Tuning an antibody against a Spirosoma DUF4296 protein

The starting design is an antibody Fv, a pair of heavy and light variable domains, that sits against a largely helical face of a DUF4296 domain-containing protein from Spirosoma. Every structure and binding outcome here is a computer model's prediction about the interface, not a measurement.

Target sequence: MLLSGWLVAACTAPENKPPEHLLTQDQMASILIDVHLAEAKISRINLHSTDSANIVYKHLEGAIFKKNGVDTATYRKSYIFYSSHPADMEAIYKRVTEELKKKVDAHSPKTS

Starting design: VH: QVQLKQSDAELVKPGASVKISCKASGYLQTGKFFHWVKQKPEQGLDWIGYIDLHLLITKYNEKFKDKVTLTADKSSSTASMHLNSLTSEDSAVYFCKRDGVEFTYWGQGTTLTVSS VL: DILMTQSHKFMSTSVGDRVSITCKASQDIRKYLAWYQQKPGRSPKVLIYSASTRHTGVPDRFTGSGSGTDFTLTISNVQSEDLTDYFCQQHYNPYQTFGVGTKLELK

Structure prediction before any mutation:
Amino acid sequence: MLLSGWLVAACTAPENKPPEHLLTQDQMASILIDVHLAEAKISRINLHSTDSANIVYKHLEGAIFKKNGVDTATYRKSYIFYSSHPADMEAIYKRVTEELKKKVDAHSPKTS
Amino acid sequence: QVQLKQSDAELVKPGASVKISCKASGYLQTGKFFHWVKQKPEQGLDWIGYIDLHLLITKYNEKFKDKVTLTADKSSSTASMHLNSLTSEDSAVYFCKRDGVEFTYWGQGTTLTVSS
Amino acid sequence: DILMTQSHKFMSTSVGDRVSITCKASQDIRKYLAWYQQKPGRSPKVLIYSASTRHTGVPDRFTGSGSGTDFTLTISNVQSEDLTDYFCQQHYNPYQTFGVGTKLELK
């Protein structure tokens, strides 16, 4: 009973506090769908090095952020927050995977 | 139809290092977090850490941070776990597991045997 | 660290019976609890996540319940293929922790 103030300090870990402009789960999903499509596009282009692939990806990333009306810092902080909250990230990726599967099924000859 | 394929079983000597890999296969890659888990025979599961494939953010169980290094290659959807300074205590089955659309998916496991 | 405790390492049952396996968390994890089945030499198979959400393809005889610190996996109408290992995992935070498991055996 004499240590009540001690317990309060343990609850203030920085990763438990959402960033000021936390993207919604839907916004995160929309950006991540575009990220995965860009990564798939780059993997189909036969680039000779990982460095070349990273340069092309960074160019495409800029367009993704512009399209979605977000800046890099807001996206990064939101992504880090959700990565520390696995249930939220699972929900985000459920939508991402469902949408990506629709795009693959529309173009895939192997759909069963 | 996402599958996780881990590298083959390893038999190594004490003091050596080893790399265990985990590749996500399928036309579109889903999930970004590769988790690693250790299982000794007849014992529980120990979470080792994860690597985020997108921003390459790593988190380690403090128990393993001096033993293990996690890396990933975004373009091949492959995560790798590097174990150094192997001892018999490192003999175990190592699993990768990947966050996905419906909670998680597990690799088939990689058996590591450290024997003199 | 969030300690996950399964109080029974072994439980005996018969085919056709109803059995309940328990898991306790050392702190409130809300509903973020998963159950796995693992057969010898195999990878863990997800049965339940978020305390009560059955993974796609898992038979209806597997039911998860509980919240906070106390969780239960119930297997009704036990089948012979169900006589194997079950363990819980918290997914409340990214530092995953697992119960040591409960082995379900023939009585």

Residues are numbered sequentially along each chain, not by an antibody scheme. Heavy Phe33, Asp52, His54, Leu55 and Ile57 gather around target Tyr79. Heavy Lys32 rests on target Tyr93, heavy Lys74 in the framework forms a salt bridge with target Glu39, and light Pro94 meets target Ser84. Each variant is built on the best design so far, the baseline, and compared with it.

Heavy Phe33 in CDR-H1 lies against target Tyr79 and Ser83, while heavy Asp52 in CDR-H2 hydrogen-bonds to that tyrosine. Do heavy Phe33Leu and Asp52Asn favour binding? They are predicted to disfavour it. No reliable pose emerges, so the cause could be the lost ring, the lost charge or both.

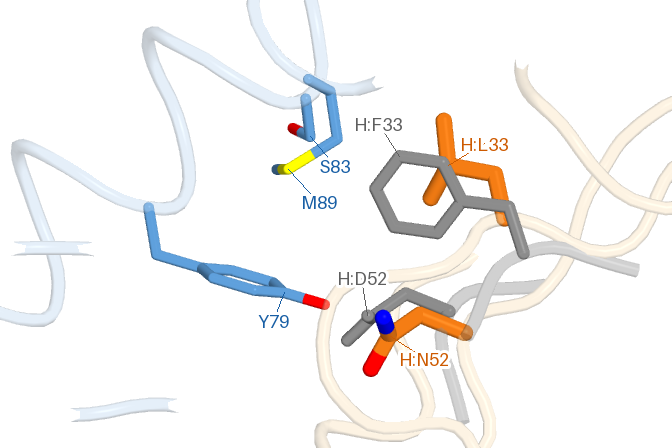
Heavy Phe33Leu and Asp52Asn overlaid on the baseline pose near target Tyr79, Ser83 and Met89, with old side chains gray, new ones orange and target residues blue. These views use one predicted model apiece and draw its polar contacts as dashes; the text counts only contacts that most of the models share.

Heavy His54 hydrogen-bonds to target Tyr75 and contacts Val35 and Tyr79; heavy Lys59 and Val101 graze target Glu15 and Glu90, respectively. Are heavy His54Met, Lys59Tyr and Val101Tyr together affinity-enhancing, affinity-reducing or neutral? Affinity-reducing, in the model. The placement is uncertain, though methionine's inability to replace the histidine's hydrogen bond may contribute.

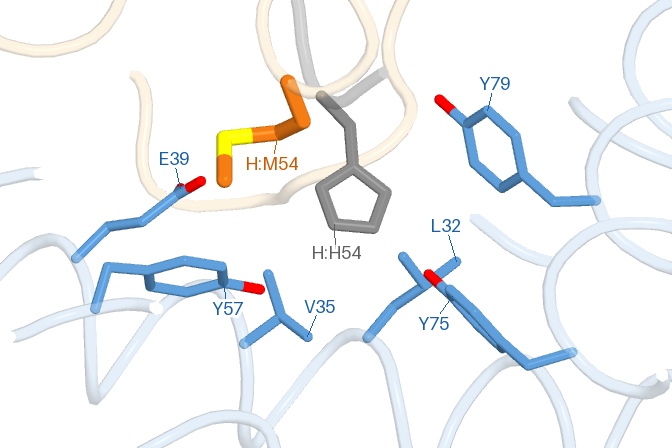
Heavy His54Met overlaid on the baseline pose near target Val35, Tyr75 and Tyr79.

Heavy Ile57 touches target Tyr79 and Ile80. In CDR-L3, light Pro94 meets target Ser84 and light Tyr92 has no steady partner. How do heavy Ile57His with light Tyr92Met and Pro94Val change binding? They boost predicted binding and become the baseline. The antibody shifts: heavy His57 keeps target Ile80, light Val94 keeps target Ser84, and light Met92 brushes target Pro86. These modest contact changes do not explain the gain.

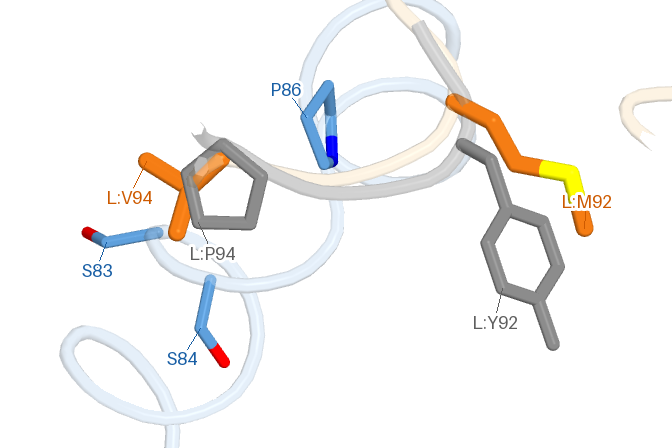
Light Pro94Val and Tyr92Met beside target Ser83, Ser84 and Pro86.

Light Val94 now rests on target Ser84. True or false: light Val94Trp costs some binding? False; predicted binding stays about the same, and valine remains. Tryptophan meets the same serine while heavy Phe33 loses contact with target Tyr79, so the extra bulk seems to buy nothing.

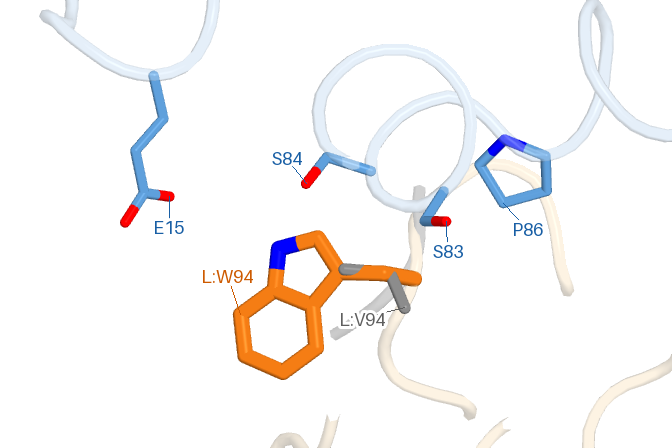
Light Val94Trp beside target Ser83, Ser84 and Pro86.

Heavy Leu55 lies against target Arg76 and Tyr79. Does the heavy Leu55Phe variant bind more tightly or more loosely? More loosely, the model predicts. The ring adds target Tyr75, but the antibody shifts. Despite new CDR-H1 contacts, heavy Lys32 loses a salt bridge to target Glu39, and heavy Phe33 and Asp52 lose packing against target Met89 and Tyr79, respectively. The larger side chain probably fits only at its neighbours' expense.

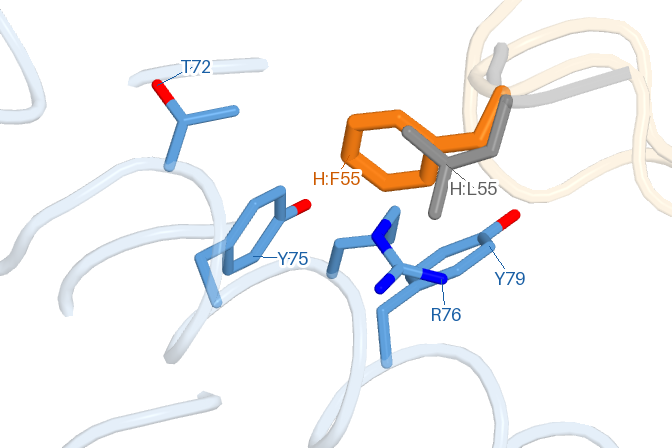
Heavy Leu55Phe near target Tyr75, Arg76 and Tyr79, with the baseline overlaid on the new pose.

Heavy Thr30 contacts target Thr97, heavy Glu102 in CDR-H3 has no lasting partner, and light Met92 and Asn93 skim target Pro86. Do heavy Thr30Leu and Glu102Gly with light Met92Tyr and Asn93Asp reduce the hold? No, the predicted hold becomes firmer, and all four carry forward, restoring light Tyr92. Heavy Leu30 reaches target His36, Tyr93 and Leu100, while the other three make only glancing contacts. Heavy Val101 also gains target Tyr93, and light Val94 gains target Pro86. Better hydrophobic packing may help, as may removing a negative charge near target Glu90, but neither is isolated.

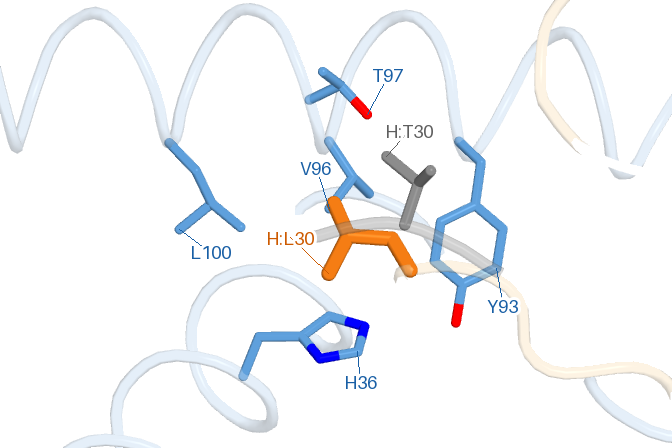
Heavy Thr30Leu among target His36, Tyr93, Thr97 and Leu100.

Heavy Phe33 now contacts target Tyr79, Ser83 and Met89, and heavy Asp52 still bonds to that tyrosine. Heavy Tyr50 grazes target Ser83 and Ser84, and light Tyr92 grazes target Pro86. Do heavy Phe33Tyr, Tyr50Met and Asp52Asn with light Tyr92Phe favour binding? They strongly disfavour it in the prediction. No dependable pose is found, so disruption around target Tyr79 is only a plausible guess.

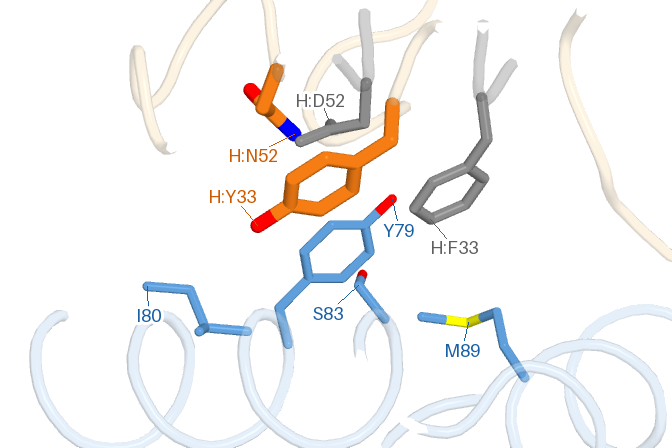
Heavy Phe33Tyr and Asp52Asn near target Tyr79, Ile80, Ser83 and Met89.

Heavy Leu30 and Phe33 cover the patches around target Tyr93 and Tyr79, respectively. Are heavy Leu30Arg and Phe33Leu enhancing, reducing or neutral for affinity? Sharply reducing, as computed. In a shifted pose, heavy Arg30 retains only target Tyr93 and heavy Leu33 only target Ser83. Thinning the nonpolar packing at both patches is the likely cost.

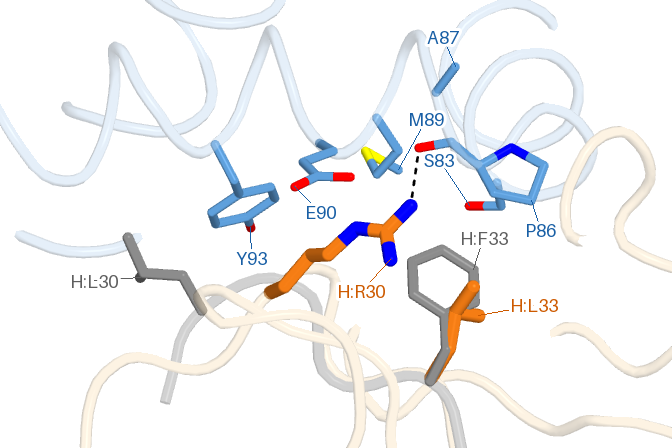
Heavy Leu30Arg and Phe33Leu near target Ser83, Met89 and Tyr93, with the baseline overlaid on the new pose.

Heavy Gly31 only just reaches target Tyr93. How does heavy Gly31Met change binding? It boosts predicted binding and joins the baseline. Methionine settles against target Met89 and Tyr93. This lone substitution earns the credit, probably because its flexible, nonpolar side chain fills space that glycine leaves empty.

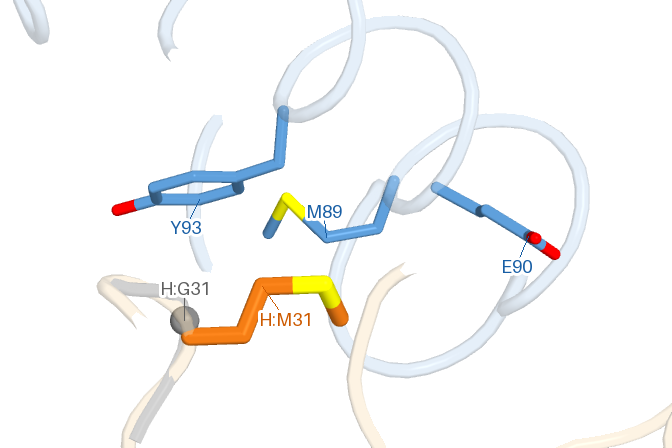
Heavy Gly31Met beside target Met89, Glu90 and Tyr93.

Heavy Phe33 and Asp52 still engage target Tyr79, while light Asp93 brushes target Ser84 and Pro86. True or false: heavy Phe33Val and Asp52Leu with light Asp93Ser cost binding? True, and the predicted loss is large. The antibody moves, heavy Val33 scarcely reaches target Ser83, and light Ser93 has no stable contact. Heavy Leu52 lies against target Tyr79, Ile80 and Ser83, but that packing apparently cannot make up for the missing ring and hydrogen bond.

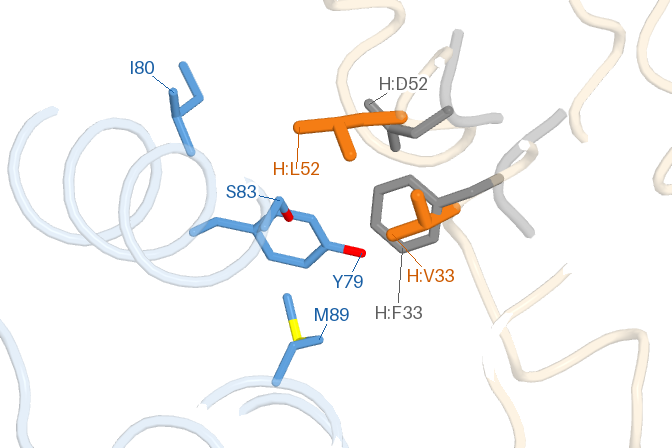
Heavy Phe33Val and Asp52Leu near target Tyr79, Ile80, Ser83 and Met89.

Heavy Gln29 has no steady partner, and heavy His57 rests on target Ile80. Do heavy Gln29Asp and His57Val make binding tighter or looser? Neither; the variant is expected to bind about as well, and the baseline stands. Heavy Asp29 stays unengaged, heavy Val57 adds target Tyr79, and heavy Tyr50 packs against target Ser83 and hydrogen-bonds to its backbone. Extra contacts do not guarantee a gain.

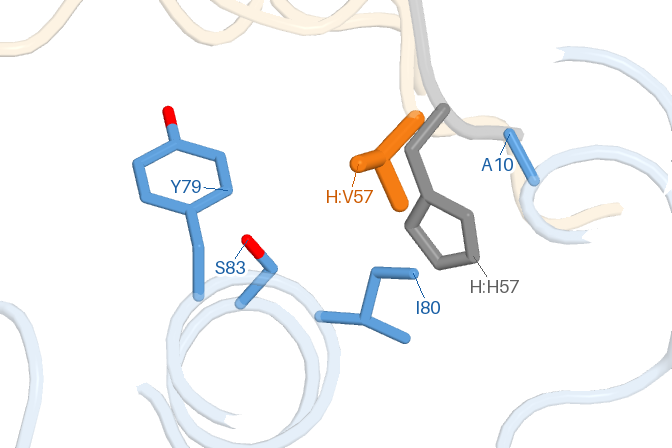
Heavy His57Val beside target Tyr79, Ile80 and Ser83.

Heavy Leu55 contacts target Arg76 and Tyr79, while light His91 and Asp93 both skim target Pro86. Do heavy Leu55Asp with light His91Gln and Asp93Leu reduce the hold? Yes, the predicted hold is greatly reduced, with no trustworthy pose. Aspartate might seem a natural partner for arginine, but this spot may need nonpolar packing instead. The light substitutions could also contribute.

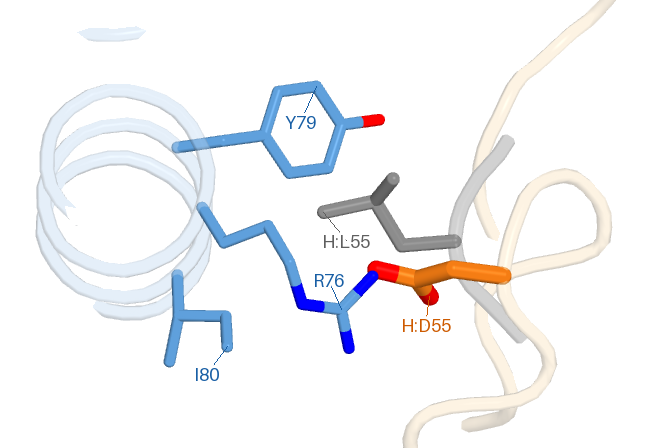
Heavy Leu55Asp overlaid on the baseline pose near target Arg76, Tyr79 and Ile80.

Heavy Leu30 now touches target His36, Tyr93, Thr97 and Leu100. Does heavy Leu30Pro favour or disfavour binding? It does neither in the model, so leucine stays. Proline keeps all those partners except target Thr97, suggesting that a compact nonpolar residue suffices.

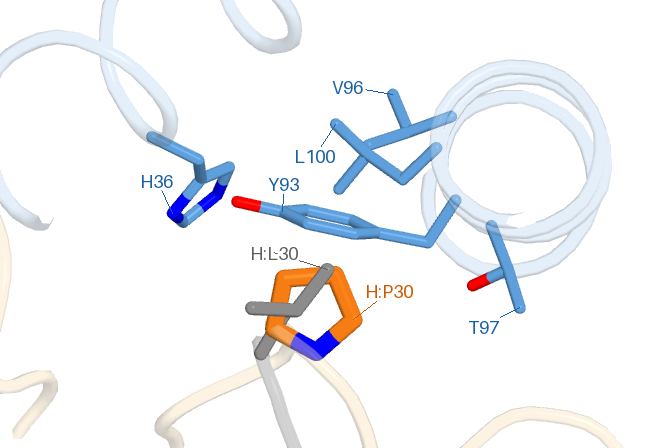
Heavy Leu30Pro among target His36, Tyr93, Thr97 and Leu100.

Heavy Leu30 covers that same patch, heavy His57 meets target Ile80, and heavy Thr58 makes no consistent contact. How should heavy Leu30Pro, His57Val and Thr58Ile together be classified? As neutral for predicted affinity, and none is kept. Proline and valine repeat their earlier contacts, heavy Tyr50 again engages target Ser83, and heavy Ile58 finds no partner. The substitutions appear merely tolerated.

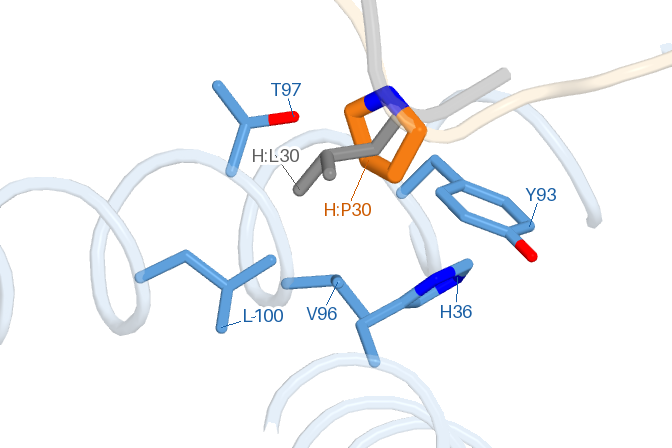
Heavy Leu30Pro in the combined variant, near target His36, Tyr93 and Leu100.

Neither light Ser52 in CDR-L2 nor light Tyr95 in CDR-L3 steadily touches the target. What do light Ser52Thr and Tyr95Pro do to binding? They boost it in the prediction, and both enter the baseline. Neither new residue makes steady contact, yet heavy Tyr50 gains packing against target Ser83 and a hydrogen bond to the Ser84 backbone, and the backbones of light Tyr92 and target Ala87 hydrogen-bond. Proline may brace CDR-L3 in a useful shape, though its effect is not separated from threonine's.

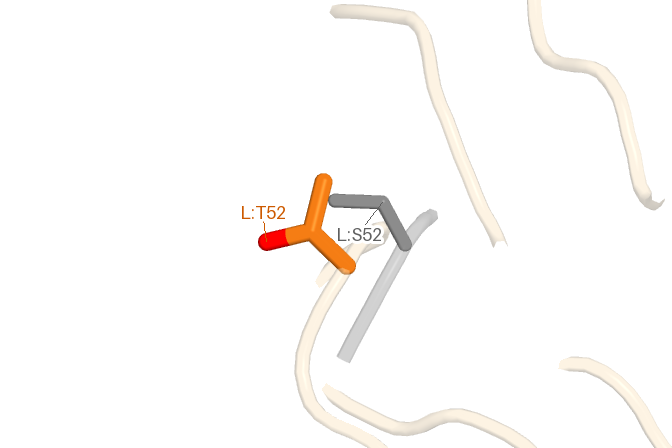
Light Ser52Thr, with no target residue close enough to be drawn.

Heavy Phe33 contacts target Tyr79, Ser83 and Met89, and heavy Val101 contacts target Glu90, Tyr93 and Lys94. That glutamate also hydrogen-bonds to the heavy Gly102 backbone and grazes light Ser50. True or false: heavy Phe33Tyr, Val101Tyr and Gly102Ala with light Ser50Thr cost binding? True, predicted binding falls. Heavy Tyr33 hydrogen-bonds to target Tyr79 and Ser83, and heavy Lys32 gains a salt bridge to target Glu39. However, heavy Tyr101 keeps only target Lys94, heavy Ala102 and light Thr50 are unengaged, and light Asp93 loses a hydrogen bond to target His85. The losses, notably in CDR-H3, probably outweigh the gains.

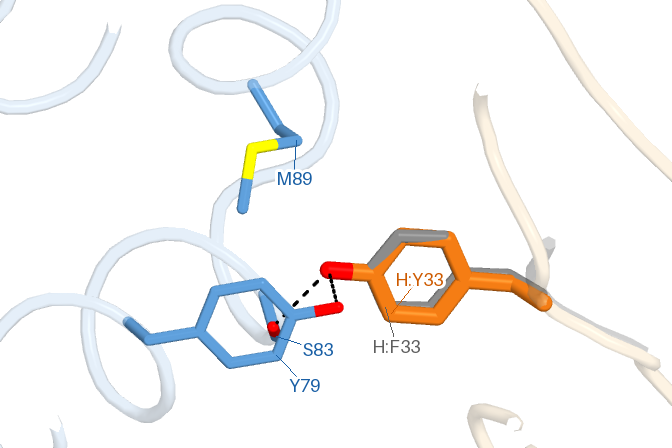
Heavy Phe33Tyr beside target Tyr79, Ser83 and Met89.

The best design is therefore the variant that adds light Ser52Thr and Tyr95Pro. It also carries heavy Thr30Leu, Gly31Met, Ile57His and Glu102Gly, and light Asn93Asp and Pro94Val. Its interface is confidently modelled, and it is predicted to bind far better than the starting design.

Final design: VH: QVQLKQSDAELVKPGASVKISCKASGYLQLMKFFHWVKQKPEQGLDWIGYIDLHLLHTKYNEKFKDKVTLTADKSSSTASMHLNSLTSEDSAVYFCKRDGVGFTYWGQGTTLTVSS VL: DILMTQSHKFMSTSVGDRVSITCKASQDIRKYLAWYQQKPGRSPKVLIYSATTRHTGVPDRFTGSGSGTDFTLTISNVQSEDLTDYFCQQHYDVPQTFGVGTKLELK

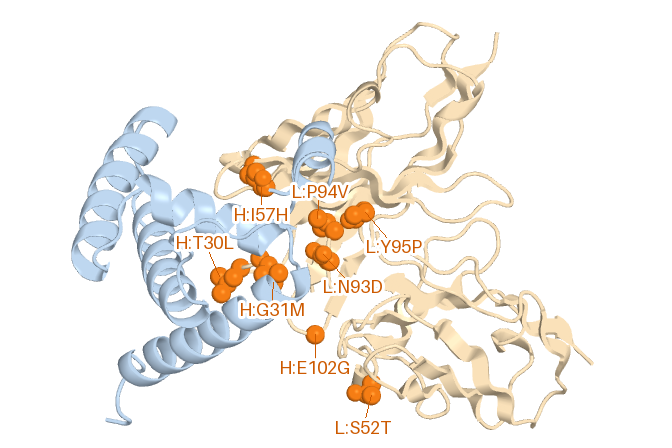
The final complex, with the target pale blue, the binder pale orange and side chains that differ from the start as orange spheres.

Around target Tyr79, the predictions favour keeping an aromatic ring at heavy Phe33, hydrogen-bonding side chains at heavy Asp52 and His54, and a medium-sized aliphatic one at heavy Leu55. Every variant that alters this group fares worse, though only heavy Leu55Phe is tested alone.

Around target Tyr93, they favour nonpolar coverage: leucine or proline at heavy 30, methionine at heavy 31 and valine at heavy 101, with heavy Gly102 offering its backbone to target Glu90. They also favour a CDR-L3 that follows target Ser84 to Ala87, bonding through the backbones of light Tyr92 and Val94 and through light Asp93. Heavy 57 and light 94 tolerate some variety. The changes to avoid are extra bulk at heavy 55 and, on the less certain evidence of combined substitutions, charge at heavy 30 or 55, a smaller side chain at heavy 33, loss of the acid at heavy 52, and tyrosine at heavy 101.